The target is the sulfate transporter/antisigma-factor antagonist STAS from Frankiaceae, possibly a single domain of it: MQVQAGQLRMSVTQSEREVIIILDGELDTRGRLRFRQQIHELLGRGGTDVVVDVGGLSAIDIAGMAALLRADLLLRGVHSTVRIRGASPAFMALLRSTGLTGRLHVEPGSRRPATGTPRATATSSAR

The starting binder is a nanobody (VHH), numbered sequentially along its chain: EVQLQASGGGLVQAGGSLRLSCAASGRTFRIYAMAWFRQAPGKEREFVTAIRWRDGSTSYTDSVKGRFTISRDNAKNTVYLEMNSLKPEDTAVYYCATDELLDGFDVANSGFYEYWGQGTQVTVSS

Predicted starting complex, target first:
């Protein structure tokens, strides 16, 4: 399948202690569905730490932020932890504007992958 | 997976009434909230009303207060929107939405709803 510009791309790397999901592109309404599918595949593993690397996101909106929170809630239900790596200042601004500061575990000082800085957008209430 | 089926739309004259319903089906009934949004031609989708499942509390956008009433039927996993004193500016496609996991978030923000119905057209003629 050809990847459209801005479409979410994911790669998953597993180590002994954690699964790392690397996100590139846009985490929006369409991208959140692919992300949700990946999270559901991980639910069967239980107890595995998960890192979501958002350093490669070019855009994220409120639906994308909500998808990250849903992943955290689902995985905590199977005794997994979720940490966000590579958050940009724009990501953090969206996190604050949505009232989600403290609801997601964002790693301090993580080095981002060599990709662009995500653009964060707040969507209108209709979507 | 939750599926939503909205129905009850139609053509009605100004001052008239309609009742919309939105039936939820699927495997889970841990609903945080169910909401109605609407989208008029050429406009952004906007919040109309929501009902929180835990305590039954309701929220309404100002333009529909006193005219619209949201209610639920837990036995049928259905929410209803009673629309009275309809105006031409209420003309829109009405969408229902729900979410299973996000407790405590702003029910008027469409970004927090994971599941959406296909919508039902409401047309109010003058």

Every structure and outcome described here is a model prediction, not an experimental result.

## Mutant 1: positions 102 and 112

Predicted affinity with isoleucine in place of Leu102 and tryptophan in place of Phe112, both in the binder's CDR3, turns out higher. Ile102 lies against the same helical patch as the leucine, formed by target Ala66, Leu69 and Arg70. Trp112 keeps the phenylalanine's contacts with target Ile62 and Ala66 and its backbone hydrogen bond to Arg70, while also reaching Thr98. The larger ring plausibly covers more nonpolar surface, although this pair alone cannot assign the credit. Binder Phe105 loses its contact with target Arg103. Both substitutions carry forward, and this mutant becomes the template on which the next is built.

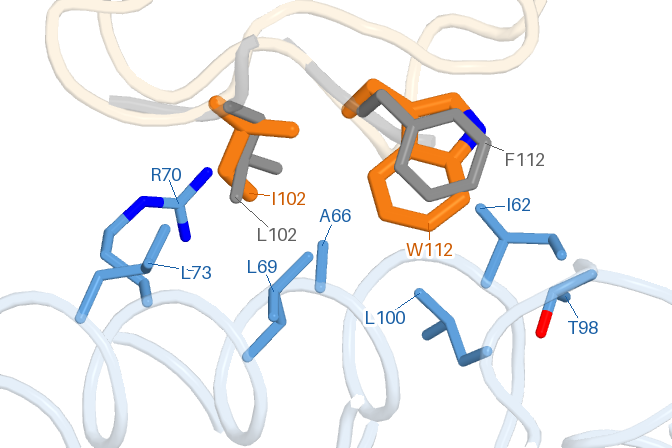
Isoleucine in place of Leu102 and tryptophan in place of Phe112, with old side chains gray, new ones orange, and target residues, including Ile62, Ala66, Leu69, Arg70 and Thr98, blue. Throughout, dashed lines are the polar contacts of just the one model drawn; the description keeps to bonds found in a majority of the models.

## Mutant 2: positions 102 and 112

Phenylalanine in place of Ile102, with tyrosine in place of Trp112, is predicted to be highly unfavorable for binding. The model cannot place this mutant reliably, so there are no new contacts to read. A rigid ring may fit poorly against target Ala66 and Leu69, and tyrosine offers less surface than tryptophan while adding a polar hydroxyl. Either could be responsible, and the template stands.

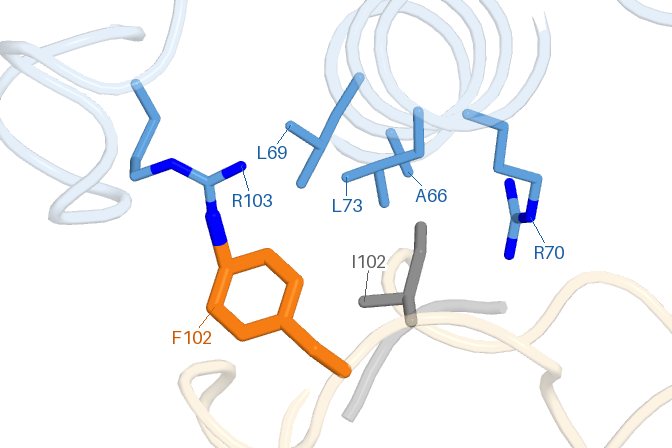
Phenylalanine in place of Ile102, with target Ala66, Leu69, Arg70, Leu73 and Arg103.

## Mutant 3: position 114

In terms of modelled binding, aspartate in place of Glu114 is a large step backward from the template. This CDR3 glutamate rests against target Arg36 and Arg70 and forms salt bridges with both. Aspartate keeps the charge but is one methylene shorter, which may make that arrangement harder to hold. No dependable pose emerges, and Glu114 stays.

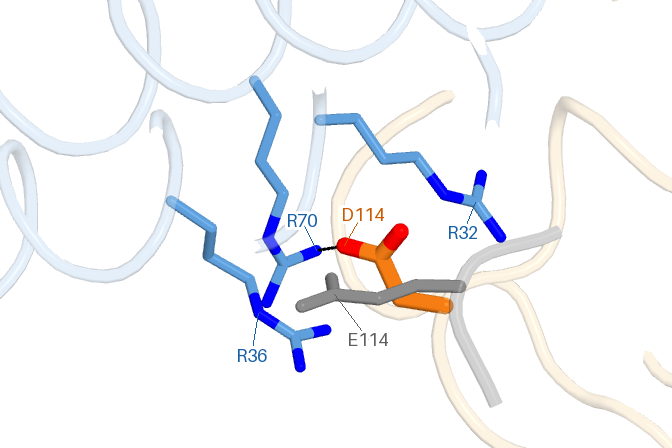
Aspartate in place of Glu114, with target Arg32, Arg36 and Arg70.

## Mutant 4: position 114

The predicted verdict on glutamine in place of Glu114 is that binding worsens. Glutamine has the reach of glutamate without its charge, so it cannot form salt bridges with target Arg36 and Arg70. The pose is again uncertain, but the two mutants together suggest that length and charge both matter here. The template is unchanged.

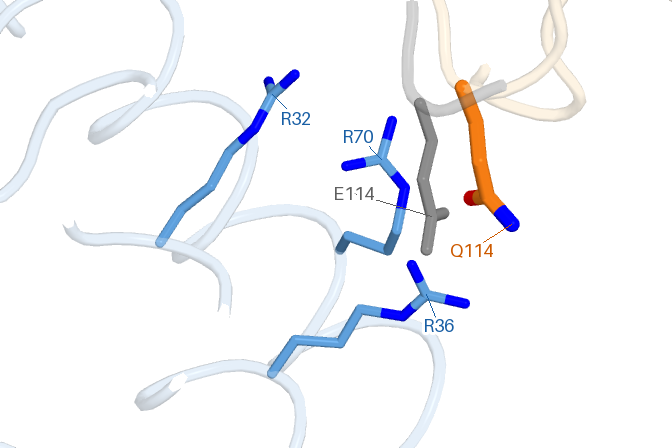
Glutamine in place of Glu114, with target Arg32, Arg36 and Arg70.

## Mutant 5: positions 101, 105 and 109

Serine in place of Leu101, aspartate in place of Phe105 and tyrosine in place of Asn109 together seem to hurt predicted binding badly. In the template, Leu101 leans on target Arg70 and Leu74, Phe105 grazes Thr98 and Leu100, and Asn109 sits against Ile62. The mutant swaps greasy CDR3 side chains for small polar ones and adds bulk beside Ile62. With no reliable pose, the loss cannot be traced to any one change, and none is kept.

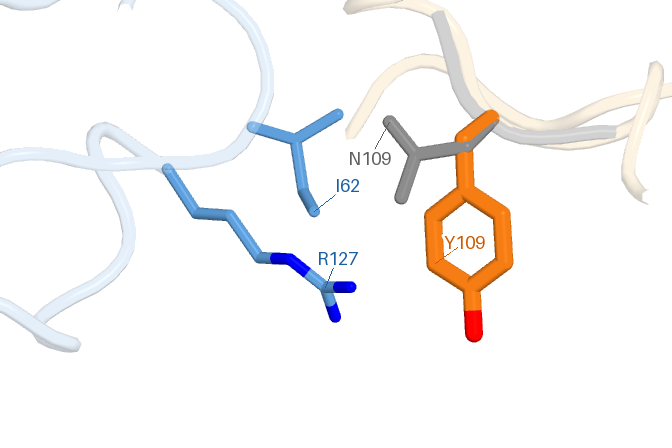
Tyrosine in place of Asn109, with target Ile62 and Arg127, the mutant laid onto the template's pose.

## Mutant 6: position 113

With aspartate in place of Tyr113, computed affinity declines steeply from the template. The tyrosine only brushes target Arg32 and Arg70, so its contacts do not explain a loss this large. Its ring may support the shape of CDR3, a job that an acid could not do even with arginines nearby. The mutant finds no settled pose and is dropped.

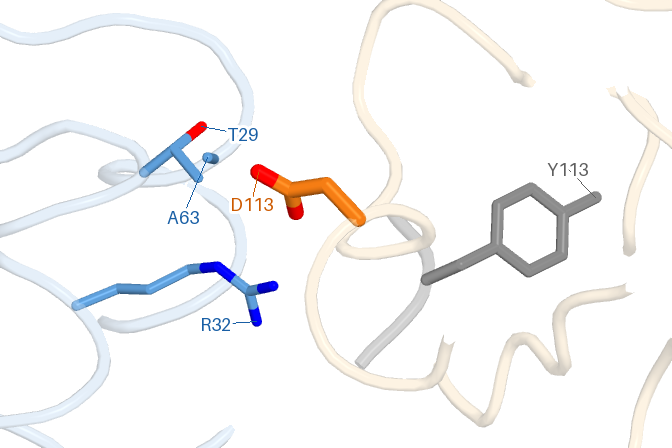
Aspartate in place of Tyr113, with target Thr29, Arg32 and Ala63, the mutant laid onto the template's pose.

## Mutant 7: positions 105 and 115

Predicted affinity following leucine in place of Phe105 and glycine in place of Tyr115 turns out lower. Both original rings are peripheral, Phe105 near target Thr98 and Leu100, and Tyr115 near Arg36. Leu105 retains only a light touch on Leu100, and Gly115 makes no lasting contact.

The larger changes are elsewhere. Binder Gly111 gains a backbone hydrogen bond to target Arg32, which Glu114 now also contacts. However, Asp99 loses its salt bridge to target Arg70, Leu101 leaves Leu74, and Ile102 leaves Ala66. The loop appears to shift off its main patch, and neither substitution is kept.

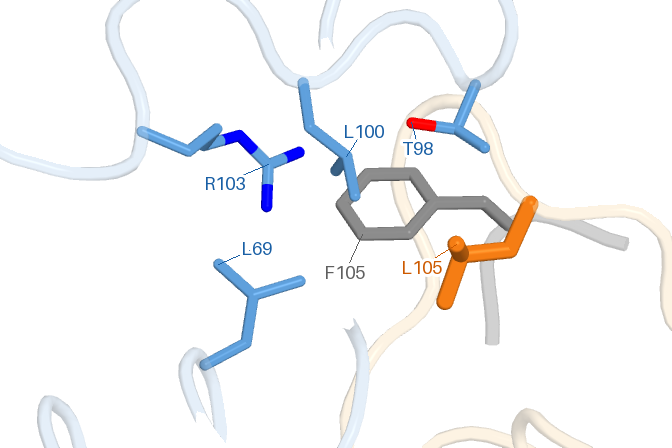
Leucine in place of Phe105, with target Leu69, Thr98, Leu100 and Arg103.

## Mutant 8: position 111

Aspartate in place of Gly111 has a strongly unfavorable effect on predicted binding. This CDR3 glycine skims target Ile62, Ala63 and Ala66, a nonpolar surface with nothing to pair with a charge. A side chain may also crowd the helix or restrict a backbone shape that glycine allows. The model gives no trustworthy pose, and glycine remains.

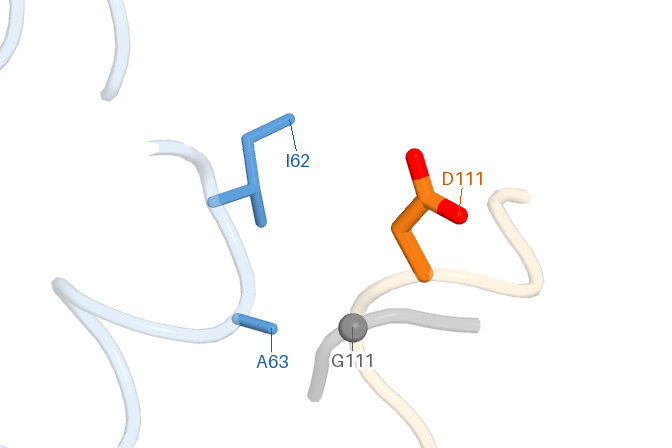
Aspartate in place of Gly111, with target Ile62 and Ala63.

## Mutant 9: positions 99 and 112

Glutamine in place of Asp99, with methionine in place of Trp112, is a major step back in modelled binding. Glutamine removes the CDR3 charge that pairs with target Arg70. Methionine is hydrophobic but lacks the broad, flat face that tryptophan lays across Ile62, Ala66 and Thr98. The pose is unresolved, either change could contribute, and both are discarded.

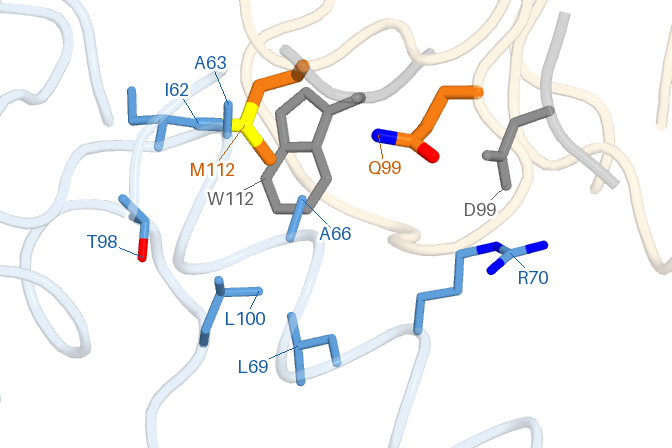
Glutamine in place of Asp99 and methionine in place of Trp112, with target residues including Ile62, Ala66, Arg70 and Thr98.

## Mutant 10: position 112

For phenylalanine in place of Trp112, the computed verdict is weaker binding. This restores the starting residue while keeping Ile102, so it shows that tryptophan contributes in its own right. The mutant cannot be placed with confidence, but the indole's extra reach toward target Thr98 is a reasonable explanation. Trp112 stays.

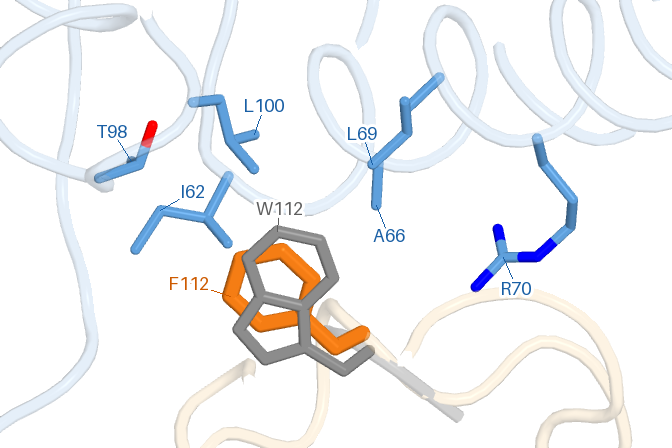
Phenylalanine in place of Trp112, with target Ile62, Ala66, Leu69, Arg70, Thr98 and Leu100.

## Mutant 11: position 102

Proline in place of Ile102 seems to hurt binding in the prediction. Isoleucine projects a branched side chain onto target Ala66, Leu69 and Arg70. Proline folds back onto its own backbone, so it probably covers less of that patch and may bend the loop. No firm pose is available to check this, and Ile102 is retained.

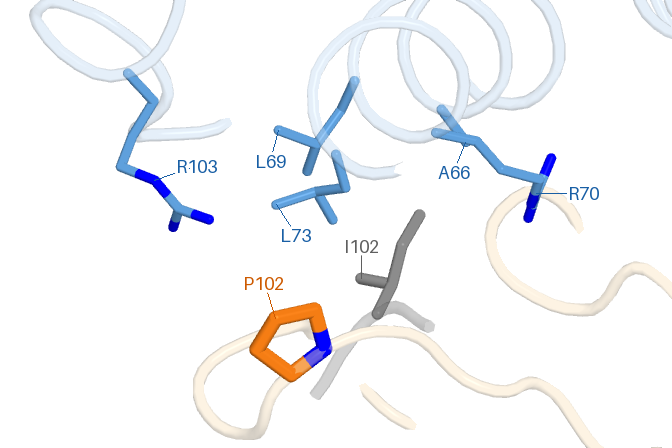
Proline in place of Ile102, with target Ala66, Leu69, Arg70, Leu73 and Arg103, the mutant laid onto the template's pose.

## Mutant 12: positions 101 and 114

With isoleucine in place of Leu101 and aspartate in place of Glu114, expected affinity declines from the template. Ile101 keeps the contacts with target Arg70 and Leu74 and adds Leu73. Asp114 holds the salt bridges to Arg36 and Arg70 and gains a backbone hydrogen bond to Arg36, so the contacts do not account for the loss.

Aspartate can evidently reach both arginines, though perhaps with poorer geometry. The decline is milder than with Asp114 alone, suggesting that Ile101 partly compensates. Neither substitution carries forward.

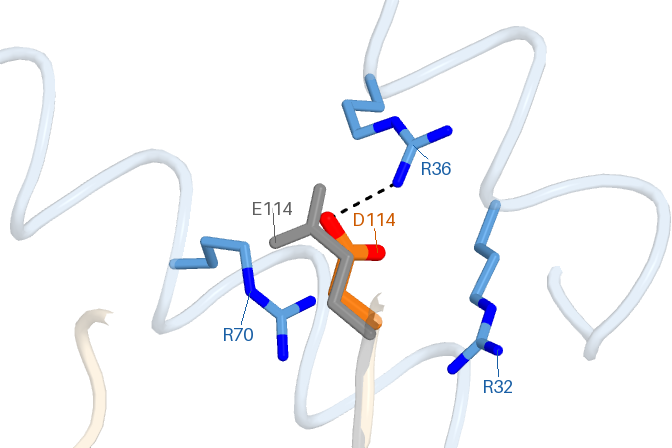
Aspartate in place of Glu114, with target Arg32, Arg36 and Arg70.

## Mutant 13: positions 111 and 115

Predicted affinity following glutamate in place of Gly111 and methionine in place of Tyr115 turns out far lower. Glutamate again brings bulk and charge toward target Ile62, Ala63 and Ala66, while methionine removes the ring beside Arg36. The result echoes aspartate at 111, but without a reliable pose or separate mutants, position 115 may share the blame. The template stands.

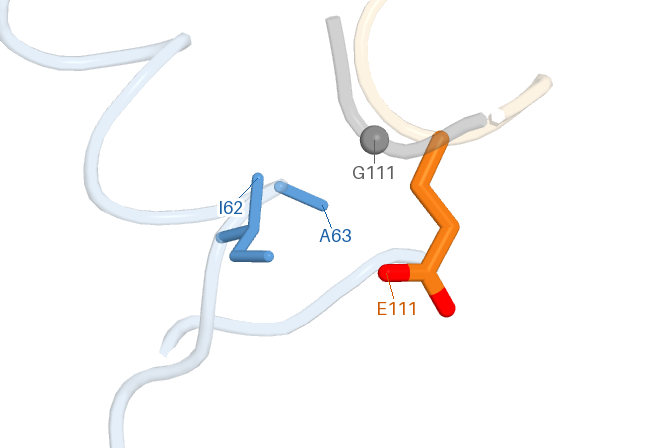
Glutamate in place of Gly111, with target Ile62 and Ala63.

## Mutant 14: positions 105 and 112

Valine in place of both Phe105 and Trp112 is computed to be very unfavorable for binding. Valine is nonpolar but short, and is unlikely to span target Ile62, Ala66 and Thr98 from position 112 or to reach Leu100 from position 105. The model settles on no pose, and both aromatic residues stay.

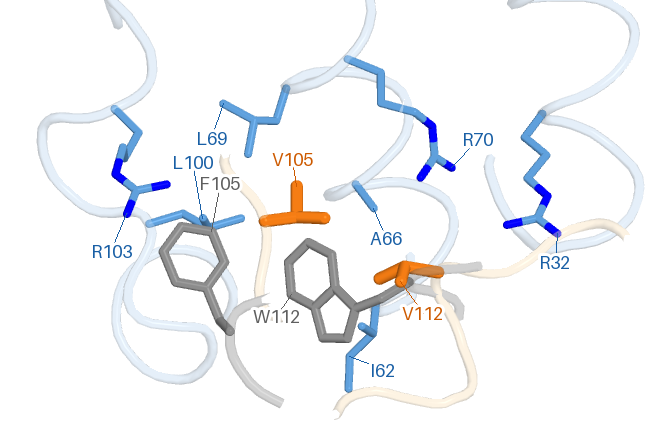
Valine in place of Phe105 and Trp112, with target residues including Ile62, Ala66, Leu69, Arg70 and Leu100.

## Mutant 15: positions 99 and 112

For predicted binding, glutamine in place of Asp99 with phenylalanine in place of Trp112 is a long step backward. Phe112 alone gives a more moderate loss, so the additional cost points to Gln99. Although the pose is uncertain, the likely cause is the missing salt bridge to target Arg70. The mutant is set aside.

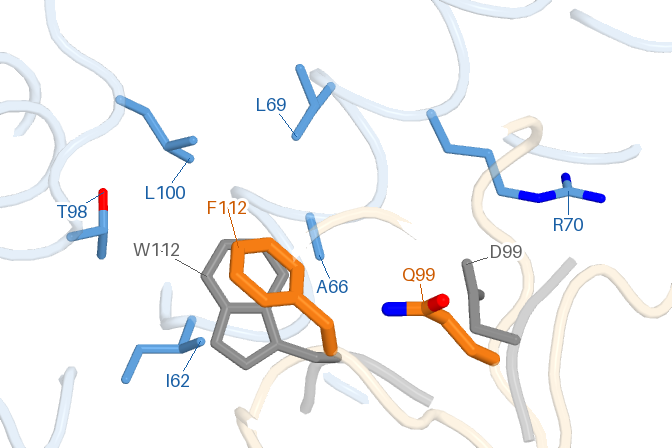
Glutamine in place of Asp99 and phenylalanine in place of Trp112, with target residues including Ile62, Ala66, Arg70 and Thr98.

## Mutant 16: position 99

The predicted verdict on glutamate in place of Asp99 is that binding improves. Both acids form a salt bridge with target Arg70, so the gain involves no new partner. The longer side chain may let the carboxylate meet the arginine with less strain. Glu99 joins the template.

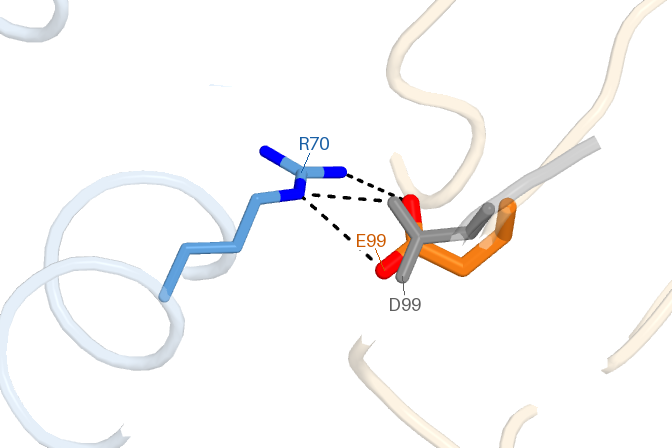
Glutamate in place of Asp99, with target Arg70.

## Mutant 17: positions 29, 100 and 103

Serine in place of Phe29, glycine in place of Glu100 and serine in place of Asp103 together seem to help modelled binding. Binder position 29, in CDR1, and position 100, in CDR3, make no persistent target contact before or after. Ser103 grazes target Arg103, just as the aspartate does. The contacts therefore leave the gain unexplained, though a change in loop shape or overall charge is possible. All three substitutions enter the template, with none credited individually.

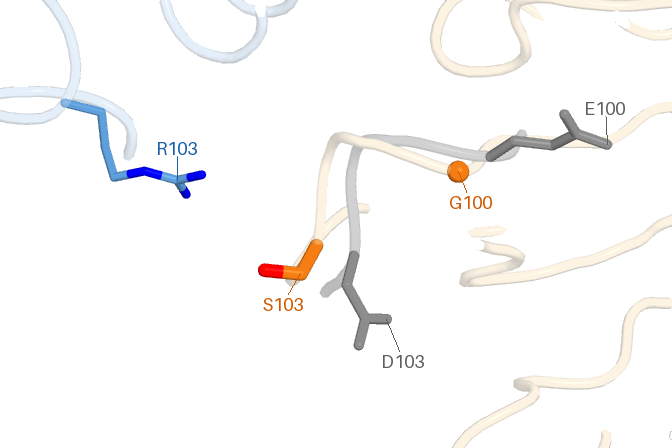
Glycine in place of Glu100 and serine in place of Asp103, with target Arg103.

## Mutant 18: positions 109 and 111

With arginine in place of Asn109 and lysine in place of Gly111, predicted affinity falls sharply from the template. Asn109 rests on target Ile62, and Gly111 passes close to Ile62, Ala63, Ala66 and Arg70. Long, positive side chains probably suit neither this nonpolar patch nor the arginine beside it. No credible pose results, and neither substitution is kept.

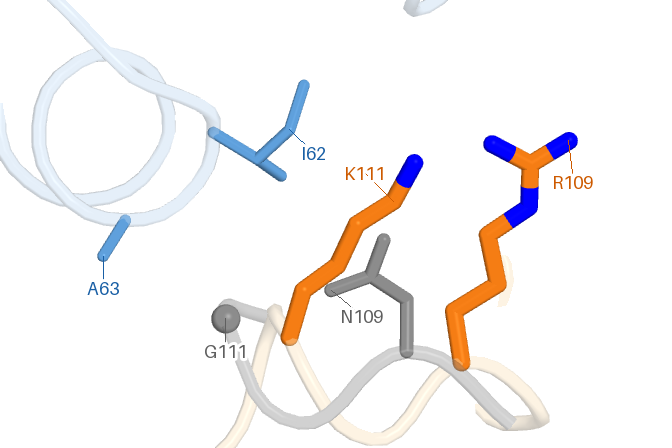
Arginine in place of Asn109 and lysine in place of Gly111, with target Ile62 and Ala63.

## The final design

The best design is mutant 17: EVQLQASGGGLVQAGGSLRLSCAASGRTSRIYAMAWFRQAPGKEREFVTAIRWRDGSTSYTDSVKGRFTISRDNAKNTVYLEMNSLKPEDTAVYYCATEGLISGFDVANSGWYEYWGQGTQVTVSS

It differs from the start by Ser29, Glu99, Gly100, Ile102, Ser103 and Trp112. Its predicted binding is far better than that of the starting nanobody, and the modelled interface is moderately confident.

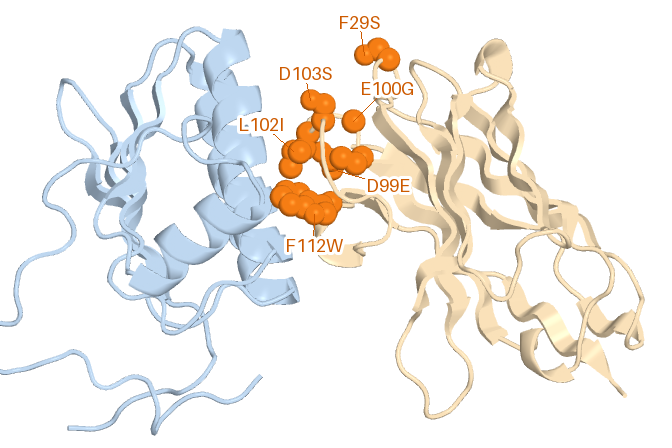
The whole final complex, with the target pale blue, the binder pale orange, and side chains that differ from the start as orange spheres.

## What the target wants

The predictions favor a CDR3 that surrounds target Arg70 with acids and covers the neighboring helical surface with nonpolar side chains. Glutamate is the preferred acid both at binder position 99, which pairs with Arg70, and at 114, which bridges Arg36 and Arg70. Mutants with aspartate or glutamine at either position fare worse.

Tryptophan is favored at 112, where it covers target Ile62, Ala66, Thr98 and, in the final design, Leu100, and makes a backbone hydrogen bond to Arg70. Branched aliphatic side chains suit 101, against target Arg70 and Leu74, and 102, against Ala66, Leu69 and Arg70. Asn109 completes the interface at target Ile62, although it is never varied alone.

The predictions argue against proline at 102, smaller side chains at 112, and charged side chains of either sign at 111, where glycine is the safest choice. They also favor keeping Tyr113 despite its light contact. The same caution applies to Phe105 and Tyr115, though the evidence for those comes only from combined substitutions.